Designing a helical minibinder against sporulation protein YabP

A binder at this site on YabP, a sporulation protein from Oscillospiraceae, had to cover two kinds of surface at once. One was a leucine-rich helical tail. The other was a set of strands and loops, where greasy side chains sat among acidic ones. The chemical problem was to bury the hydrophobic groups without leaving the neighboring polar groups stranded, away from water and without a partner.

Target sequence: MGTEHSAILENRERLQLSGVTAIDSFDDRAVVLYTNCGQLTILGRQLHMQQISVETGDVIVEGEVQAMRYSDRSRTAPDGLLGRLLR

Starting binder: SKEDKDFKEVEKLHLNWAKAGGKVIVAMEAAGGDKSKEKEIARLYKEGENAKVNFLMAKMKFNKEFGPEKTEGFNIKKAAEKVAEEIKAAQ

Modelled complex:
């Protein structure tokens, strides 16, 4: 039911996120998430997920963060919930 | 070898994700939009999200140590659809 999303970046090394609704993908160079405020792409180096809770929507990403980009296209994505789960 | 053992774990987690996804597919098809089924579908969906996270964590760890080549062939949509068909055939 929550509609809020926050992103707190400390020292370009630790990114604490809330309002994460699903995980699209992640590796050491890119993390792609769905949030209450759209799709969030995080670019960097040596990225890893320290905490992922789909139930609370809390995620902590650590590593060298280089860019963060939101995209509104995920709010109108054609696949719906099933497509997000199976991507 | 360590690589083979770790890859087997990645494969197992991919299959777990596919099984969870297949259950969601079947449950959504059976419900046909019936709102009384929304709690069960939500439960199955959450199980699927947990399985997806487990797979992605293991894949990332494997790829860091051994490179991405062996994990490039996974196709979750195809695997989940296959599981869904298997579930329906067993009914």
């Amino acid at each position: 039911m929550g509609t809020e999303h926050s992103a707190i970046l400390e020292n370009r090394e630790r990114l604490q996120l809330s309002g994460v609704t699903a995980i699209d993908s992640f590796d050491d160079r890119a993390v792609v998430l769905y949030t209450n405020c759209g799709q969030l792409t995080i670019l960097g180096r040596q990225l890893h997920m320290q905490q992922i809770s789909v139930e609370t929507g809390d995620v902590i990403v650590e590593g060298e963060v280089q860019a963060m980009r939101y995209s509104d296209r995920s709010r109108t994505a054609p696949d719906g919930l099933l497509g997000r789960l199976l991507r | 070898s360590k690589e083979d053992k770790d890859f087997k774990e990645v494969e197992k987690l991919h299959l777990n994700w596919a099984k969870a996804g297949g259950k969601v597919i079947v449950a959504m098809e059976a419900a046909g939009g019936d709102k009384s089924k929304e709690k069960e579908i939500a439960r199955l969906y959450k199980e699927g999200e947990n399985a997806k996270v487990n797979f992605l964590m293991a894949k990332m760890k494997f790829n860091k140590e051994f490179g991405p080549e062996k994990t490039e062939g996974f196709n979750i949509k195809k695997a989940a659809e296959k599981v869904a068909e298997e579930i329906k055939a067993a009914q």

All structures here were modelled, and every effect on binding was a computed judgment of the predicted interface, never a measurement. In the starting model, the binder's helices 1 and 4 met the target's tail, while helix 2 ran from the tail across the strands. Each mutant was built on and compared with the baseline, meaning the best design up to that point. Mutations always refer to the binder.

1. N50Q ranked about the same as the starting design. On helix 2, asparagine only grazed the target's V54, and the longer glutamine reached far enough to lie against it. Elsewhere, the binder's Y45 lost its hydrogen bond to the backbone of target L81. The gain and the loss may have offset each other, and the baseline stayed unchanged.

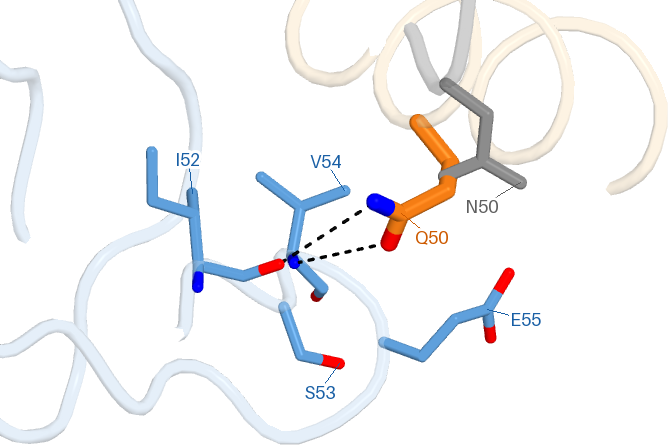
N50Q near target V54 and E55, with the old side chain in gray, the new one in orange and target residues in blue, as in the other close-ups. Throughout, dashed lines are the polar contacts of just the one model drawn; the text follows the consensus of the predictions, so the two can differ.

2. K46E+G48A+M57E was disfavored by the calculation and was dropped. All three positions lay on helix 2. K46 had brushed the target's V54 and E55, G48 had brushed L85, and M57 had rested against F26 and I52. The mutant could not be placed reliably, so its new contacts were unknown. A carboxylate facing that hydrophobic pair was a plausible problem, as was another near E55, but no mutation could be blamed individually.

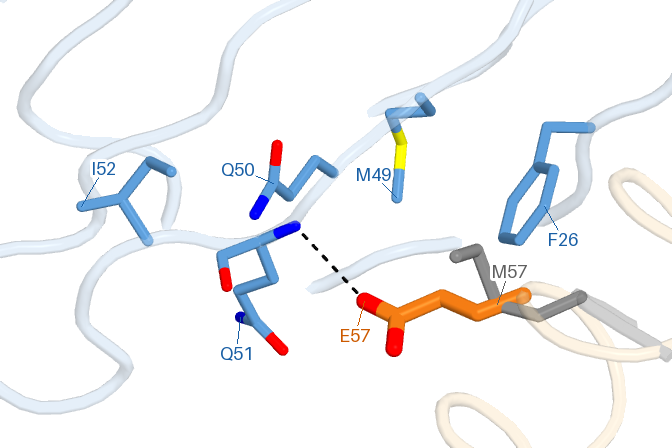
M57E beside target F26, Q51 and I52.

3. I76V left predicted binding essentially unchanged. This helix 4 isoleucine had touched both L86 and R87 at the target's C terminus. Valine, one carbon smaller, kept only L86, which suggested that the contact with the arginine contributed little. The baseline kept isoleucine.

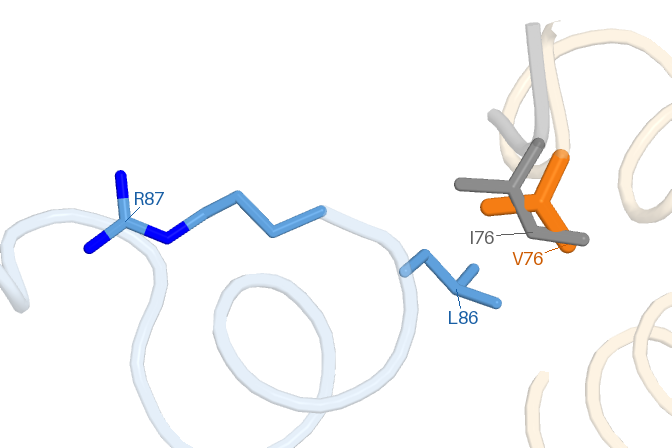
I76V next to target L86 and R87.

4. A80M was expected to be a much weaker binder. The alanine sat one turn further along helix 4, with its methyl group against target L86. With methionine there, the model found no dependable binding arrangement. Methionine normally suits a leucine neighbor, so lack of room seemed the likelier explanation, and alanine stayed.

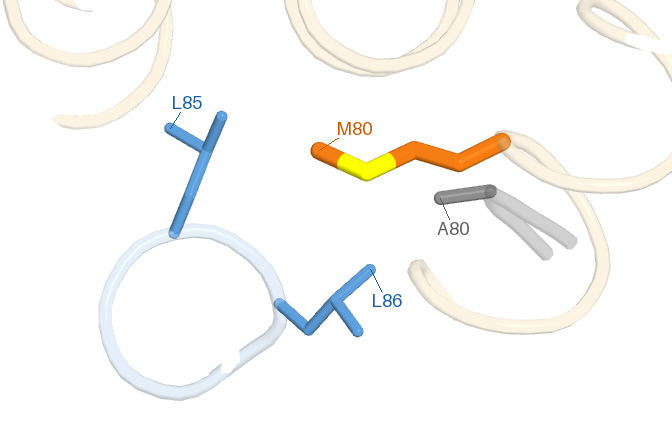
A80M with target L85 and L86.

5. M60Y ranked better and became the baseline. Toward the end of helix 2, methionine had contacted the target's F26, D27 and H48. Tyrosine kept these, extended to D28 and formed a hydrogen bond with the backbone of L47. The binder's W17 also settled against target L85. Tyrosine probably suited this mixed patch because it offered a ring to the phenylalanine and a hydroxyl to the polar rim.

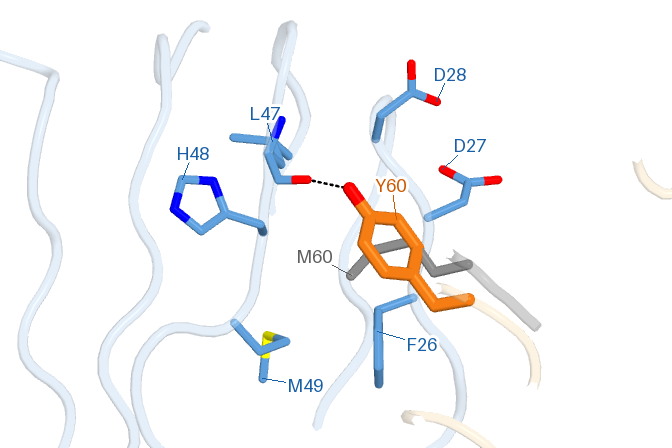
M60Y among target F26, D27, D28, L47 and H48.

6. Y45L was favored by the calculation and was carried forward alongside Y60. This helix 2 tyrosine had leaned on the target's L81 and L85 and hydrogen-bonded to the L81 backbone. Leucine retained only the nonpolar contact with L81, so the contacts alone did not explain the gain. One possibility was that accommodating a hydroxyl among the tail's leucines cost more than its hydrogen bond repaid.

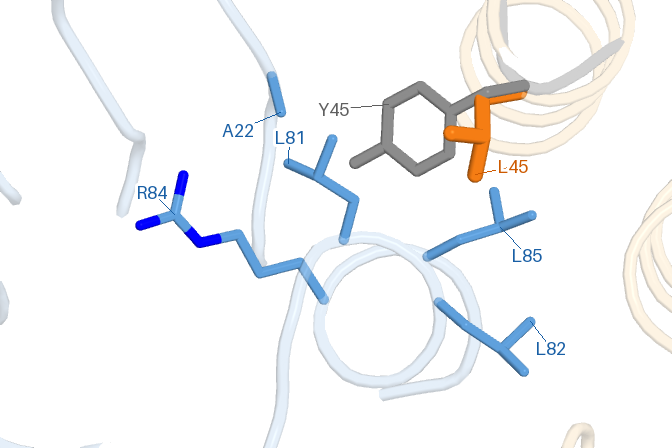
Y45L near target L81, L82 and L85.

7. A80Q was expected to hurt binding badly. Glutamine lost alanine's contact with target L86 and only skimmed D79, G80 and L81. The binder's V24 and I25 came away from L82, and its E49 left L85 while gaining a salt bridge to target R75. The tail appeared to have shifted out of its seat. Since a polar and a nonpolar replacement had both fared poorly, size looked like the shared problem, and A80 was retained.

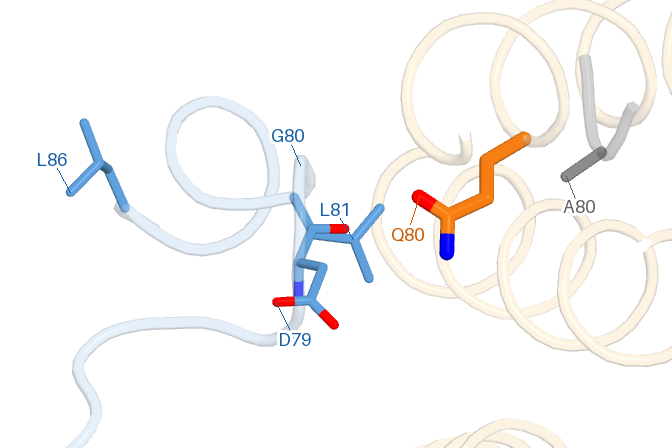
A80Q with target D79, G80, L81 and L86.

8. L56M made no clear difference to the ranking. In the middle of helix 2, leucine had covered the target's I23 and F26, and the more flexible methionine added S25. Nearby, binder N50 gained contact with V54, and K46 moved its backbone hydrogen bond from V54 to E55. However, binder K52 lost its hold on target D24. These exchanges apparently balanced out, and the mutation was not adopted at this point.

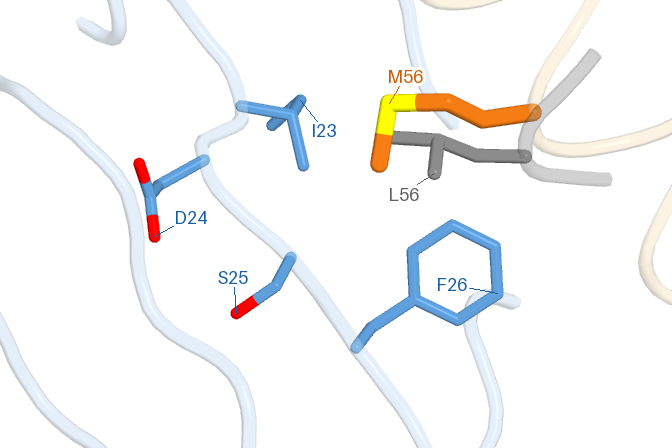
L56M over target I23, D24, S25 and F26.

9. E47K was predicted to be neutral. Neither the glutamate nor the lysine at this helix 2 position made lasting contact with the target. That likely explained why even a charge reversal passed unnoticed. The baseline was left as it was.

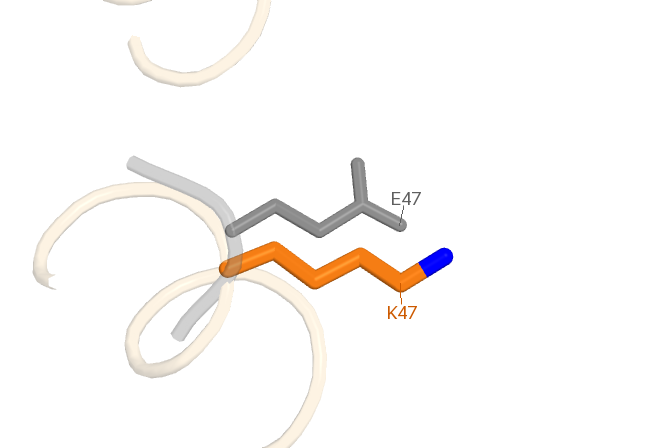
E47K, with no target residue close enough to be drawn.

10. V24W ranked far worse and was discarded. The helix 1 valine had nestled against target L82, whereas tryptophan met L81 and L85. The binder's I25 and M28 also lost L82, and its L45 switched from L81 to L85. The bulky indole seemed to have pried the tail away from helix 1, trading a close fit around L82 for a poorer arrangement.

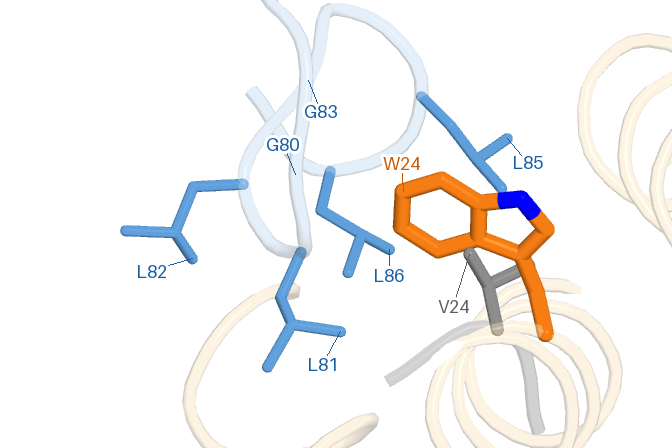
V24W among target L81, L82, L85 and L86.

11. Y60M was expected to be a weaker binder than the baseline. Restoring methionine preserved contact with the target's F26 and D27 but gave up H48 and the hydrogen bond to the L47 backbone. Binder L56 also lost touch with target I23. This reversal supported the earlier preference for tyrosine, now with leucine at binder position 45, and Y60 stayed.

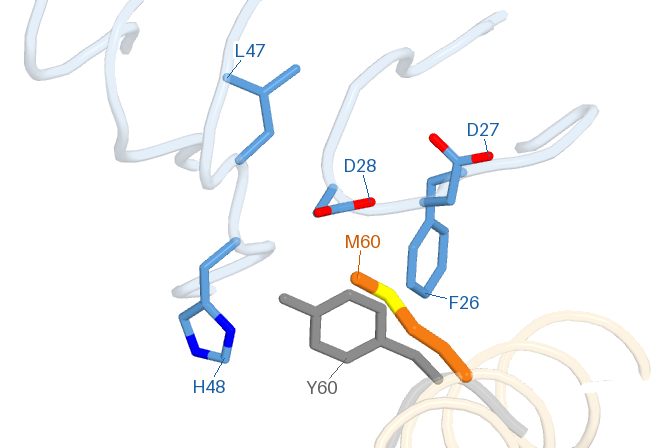
Y60M beside target F26, D27, L47 and H48.

12. L45F ranked level with the baseline, so leucine was kept. Phenylalanine spread across the target's L81, L82 and L85, where leucine had reached only L81, yet the wider coverage brought no predicted benefit. Because an aromatic ring was tolerated, the original tyrosine's drawback may have been its hydroxyl more than its bulk.

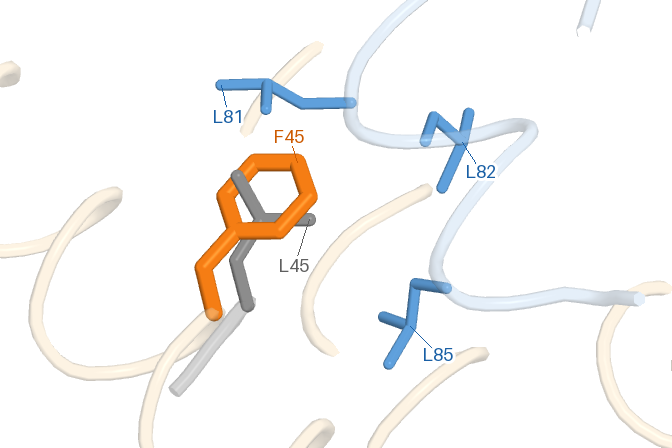
L45F against target L81, L82 and L85.

13. G21A+N50Q+L56M was expected to be a stronger binder, and all three mutations entered the baseline. On helix 1, alanine placed a methyl group against target L85, which glycine had scarcely reached. Q50 exchanged asparagine's hydrogen bond with E55 for one to the V54 backbone, and M56 again added S25. The binder's K46 and K52 lost hydrogen bonds to the target backbone at V54, I23 and D24. N50Q and L56M had each been neutral alone, which made G21A a tempting explanation, especially as alanine also tends to stabilize helices. It was not tested alone, though, so the gain belonged to the combination.

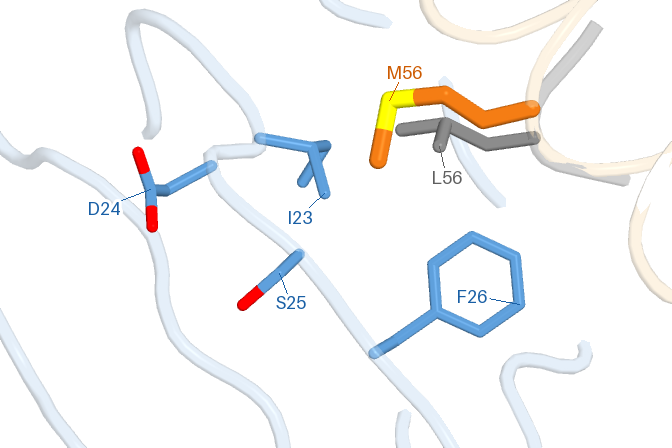
L56M, as part of the triple mutant, near target I23, S25 and F26.

14. G22A neither helped nor hurt appreciably in the calculation and was not kept. Although it lay next to A21 on helix 1, this position had no persistent target contact as glycine or alanine. Simply adding a helix-friendly residue was not enough here.

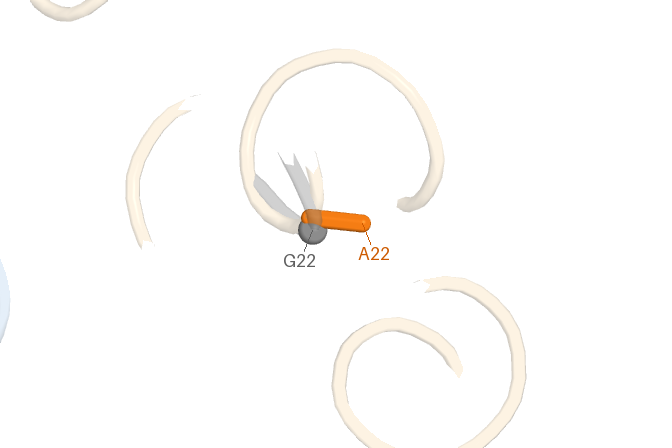
G22A, with no target residue near enough to appear.

15. M28W+E49D+A80G was strongly disfavored and was set aside. On helix 1, tryptophan abandoned methionine's contact with target L82 for P78 and D79. On helix 2, glutamate had lain along the target's A22 and L85 and formed a salt bridge with R84. The shorter aspartate lost that bridge and made only glancing contacts. Glycine at binder position 80 gave up alanine's light touch on L86, and binder M56 lost target I23. Any of the three mutations could have contributed.

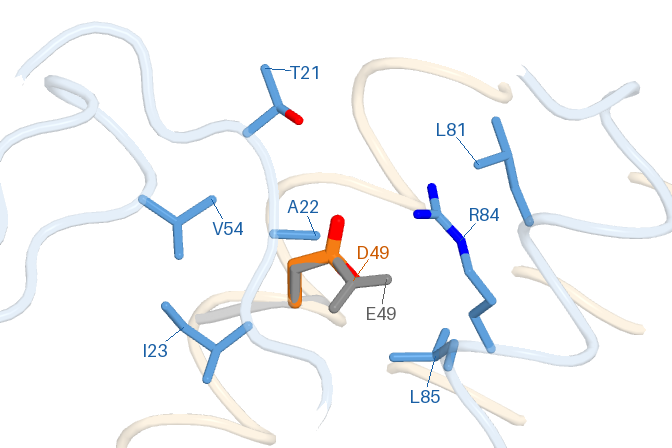
E49D near target A22, V54, R84 and L85.

16. A21L+K46E+G48N ranked much worse, leaving the baseline in place. Binder A21 had fitted against target L85, G48 had lain just within reach of the same leucine, and K46 had run alongside E55. No trustworthy complex emerged for the mutant. Larger side chains might have crowded L85, and E46 might have repelled E55. K46E had now appeared in two disfavored combinations, but was never isolated.

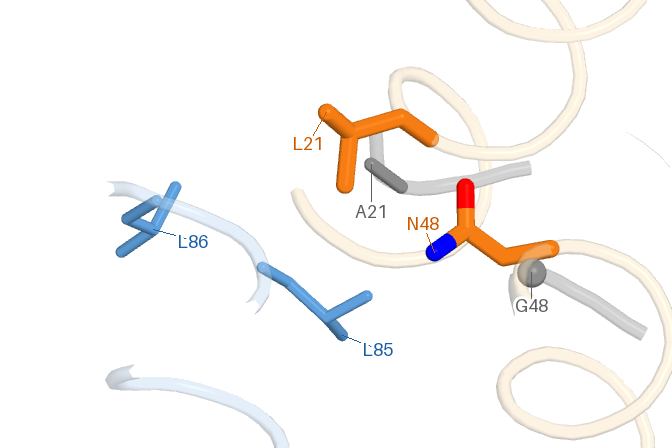
A21L and G48N near target L85 and L86.

17. Q50L was predicted to weaken binding greatly, and glutamine stayed. Leucine still touched target V54 but could not replace glutamine's hydrogen bond to its backbone. Asparagine and glutamine had both been workable here, so this edge of the site probably needed a polar partner, despite the nearby valine side chain.

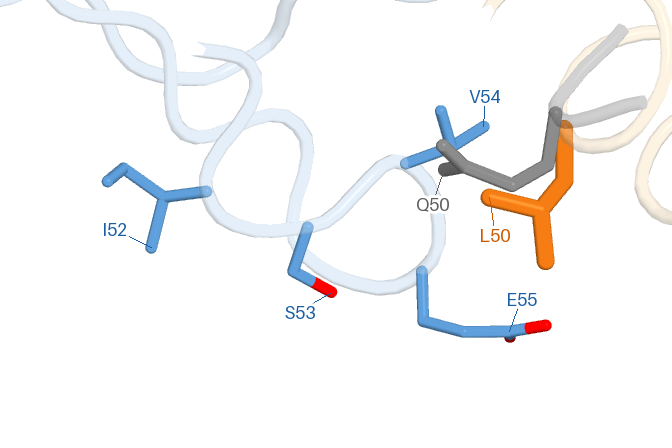
Q50L beside target S53, V54 and E55.

The best design overall was mutant 13, which carried G21A+Y45L+N50Q+L56M+M60Y relative to the start. It ranked far better than the starting binder, and its interface was predicted with confidence.

Final binder: SKEDKDFKEVEKLHLNWAKAAGKVIVAMEAAGGDKSKEKEIARLLKEGEQAKVNFMMAKYKFNKEFGPEKTEGFNIKKAAEKVAEEIKAAQ

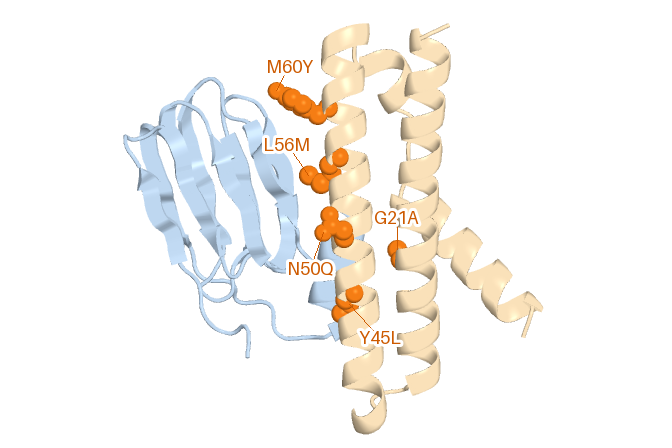
The whole final complex, with the target in pale blue, the binder in pale orange and the side chains that differ from the start as orange spheres.

At the target's tail, the predictions favored a close-fitting nonpolar surface. Binder V24, I25 and M28 surrounded L82, while W17, A21 and V24 met L85, with W17 also hydrogen-bonding to its backbone. Position 45 did well with leucine or phenylalanine facing L81, and position 76 with isoleucine or valine facing L86. Binder E49 and K52 supplied the polar partners, through a salt bridge to R84 and hydrogen bonds to the R84 and R87 backbone.

Across the strands, the favored design covered the target's I23, F26 and I52 with hydrophobic V53, M56 and M57, although V53 was never varied. At the edges, the calculations preferred tyrosine at binder position 60, near F26 and the acidic D27 and D28, and an amide at position 50, near V54 and E55.

The clearest things to avoid, by these predictions, were long side chains at binder position 80, tryptophan at 24 and leucine at 50. Acidic residues at 46 or 57, a shorter acid at 49 and extra bulk at 21, 28 or 48 were suspect only as parts of combinations. Overall, the models favored side chains sized to fit the tail's leucines, with hydrogen-bonding groups at the rim of the site.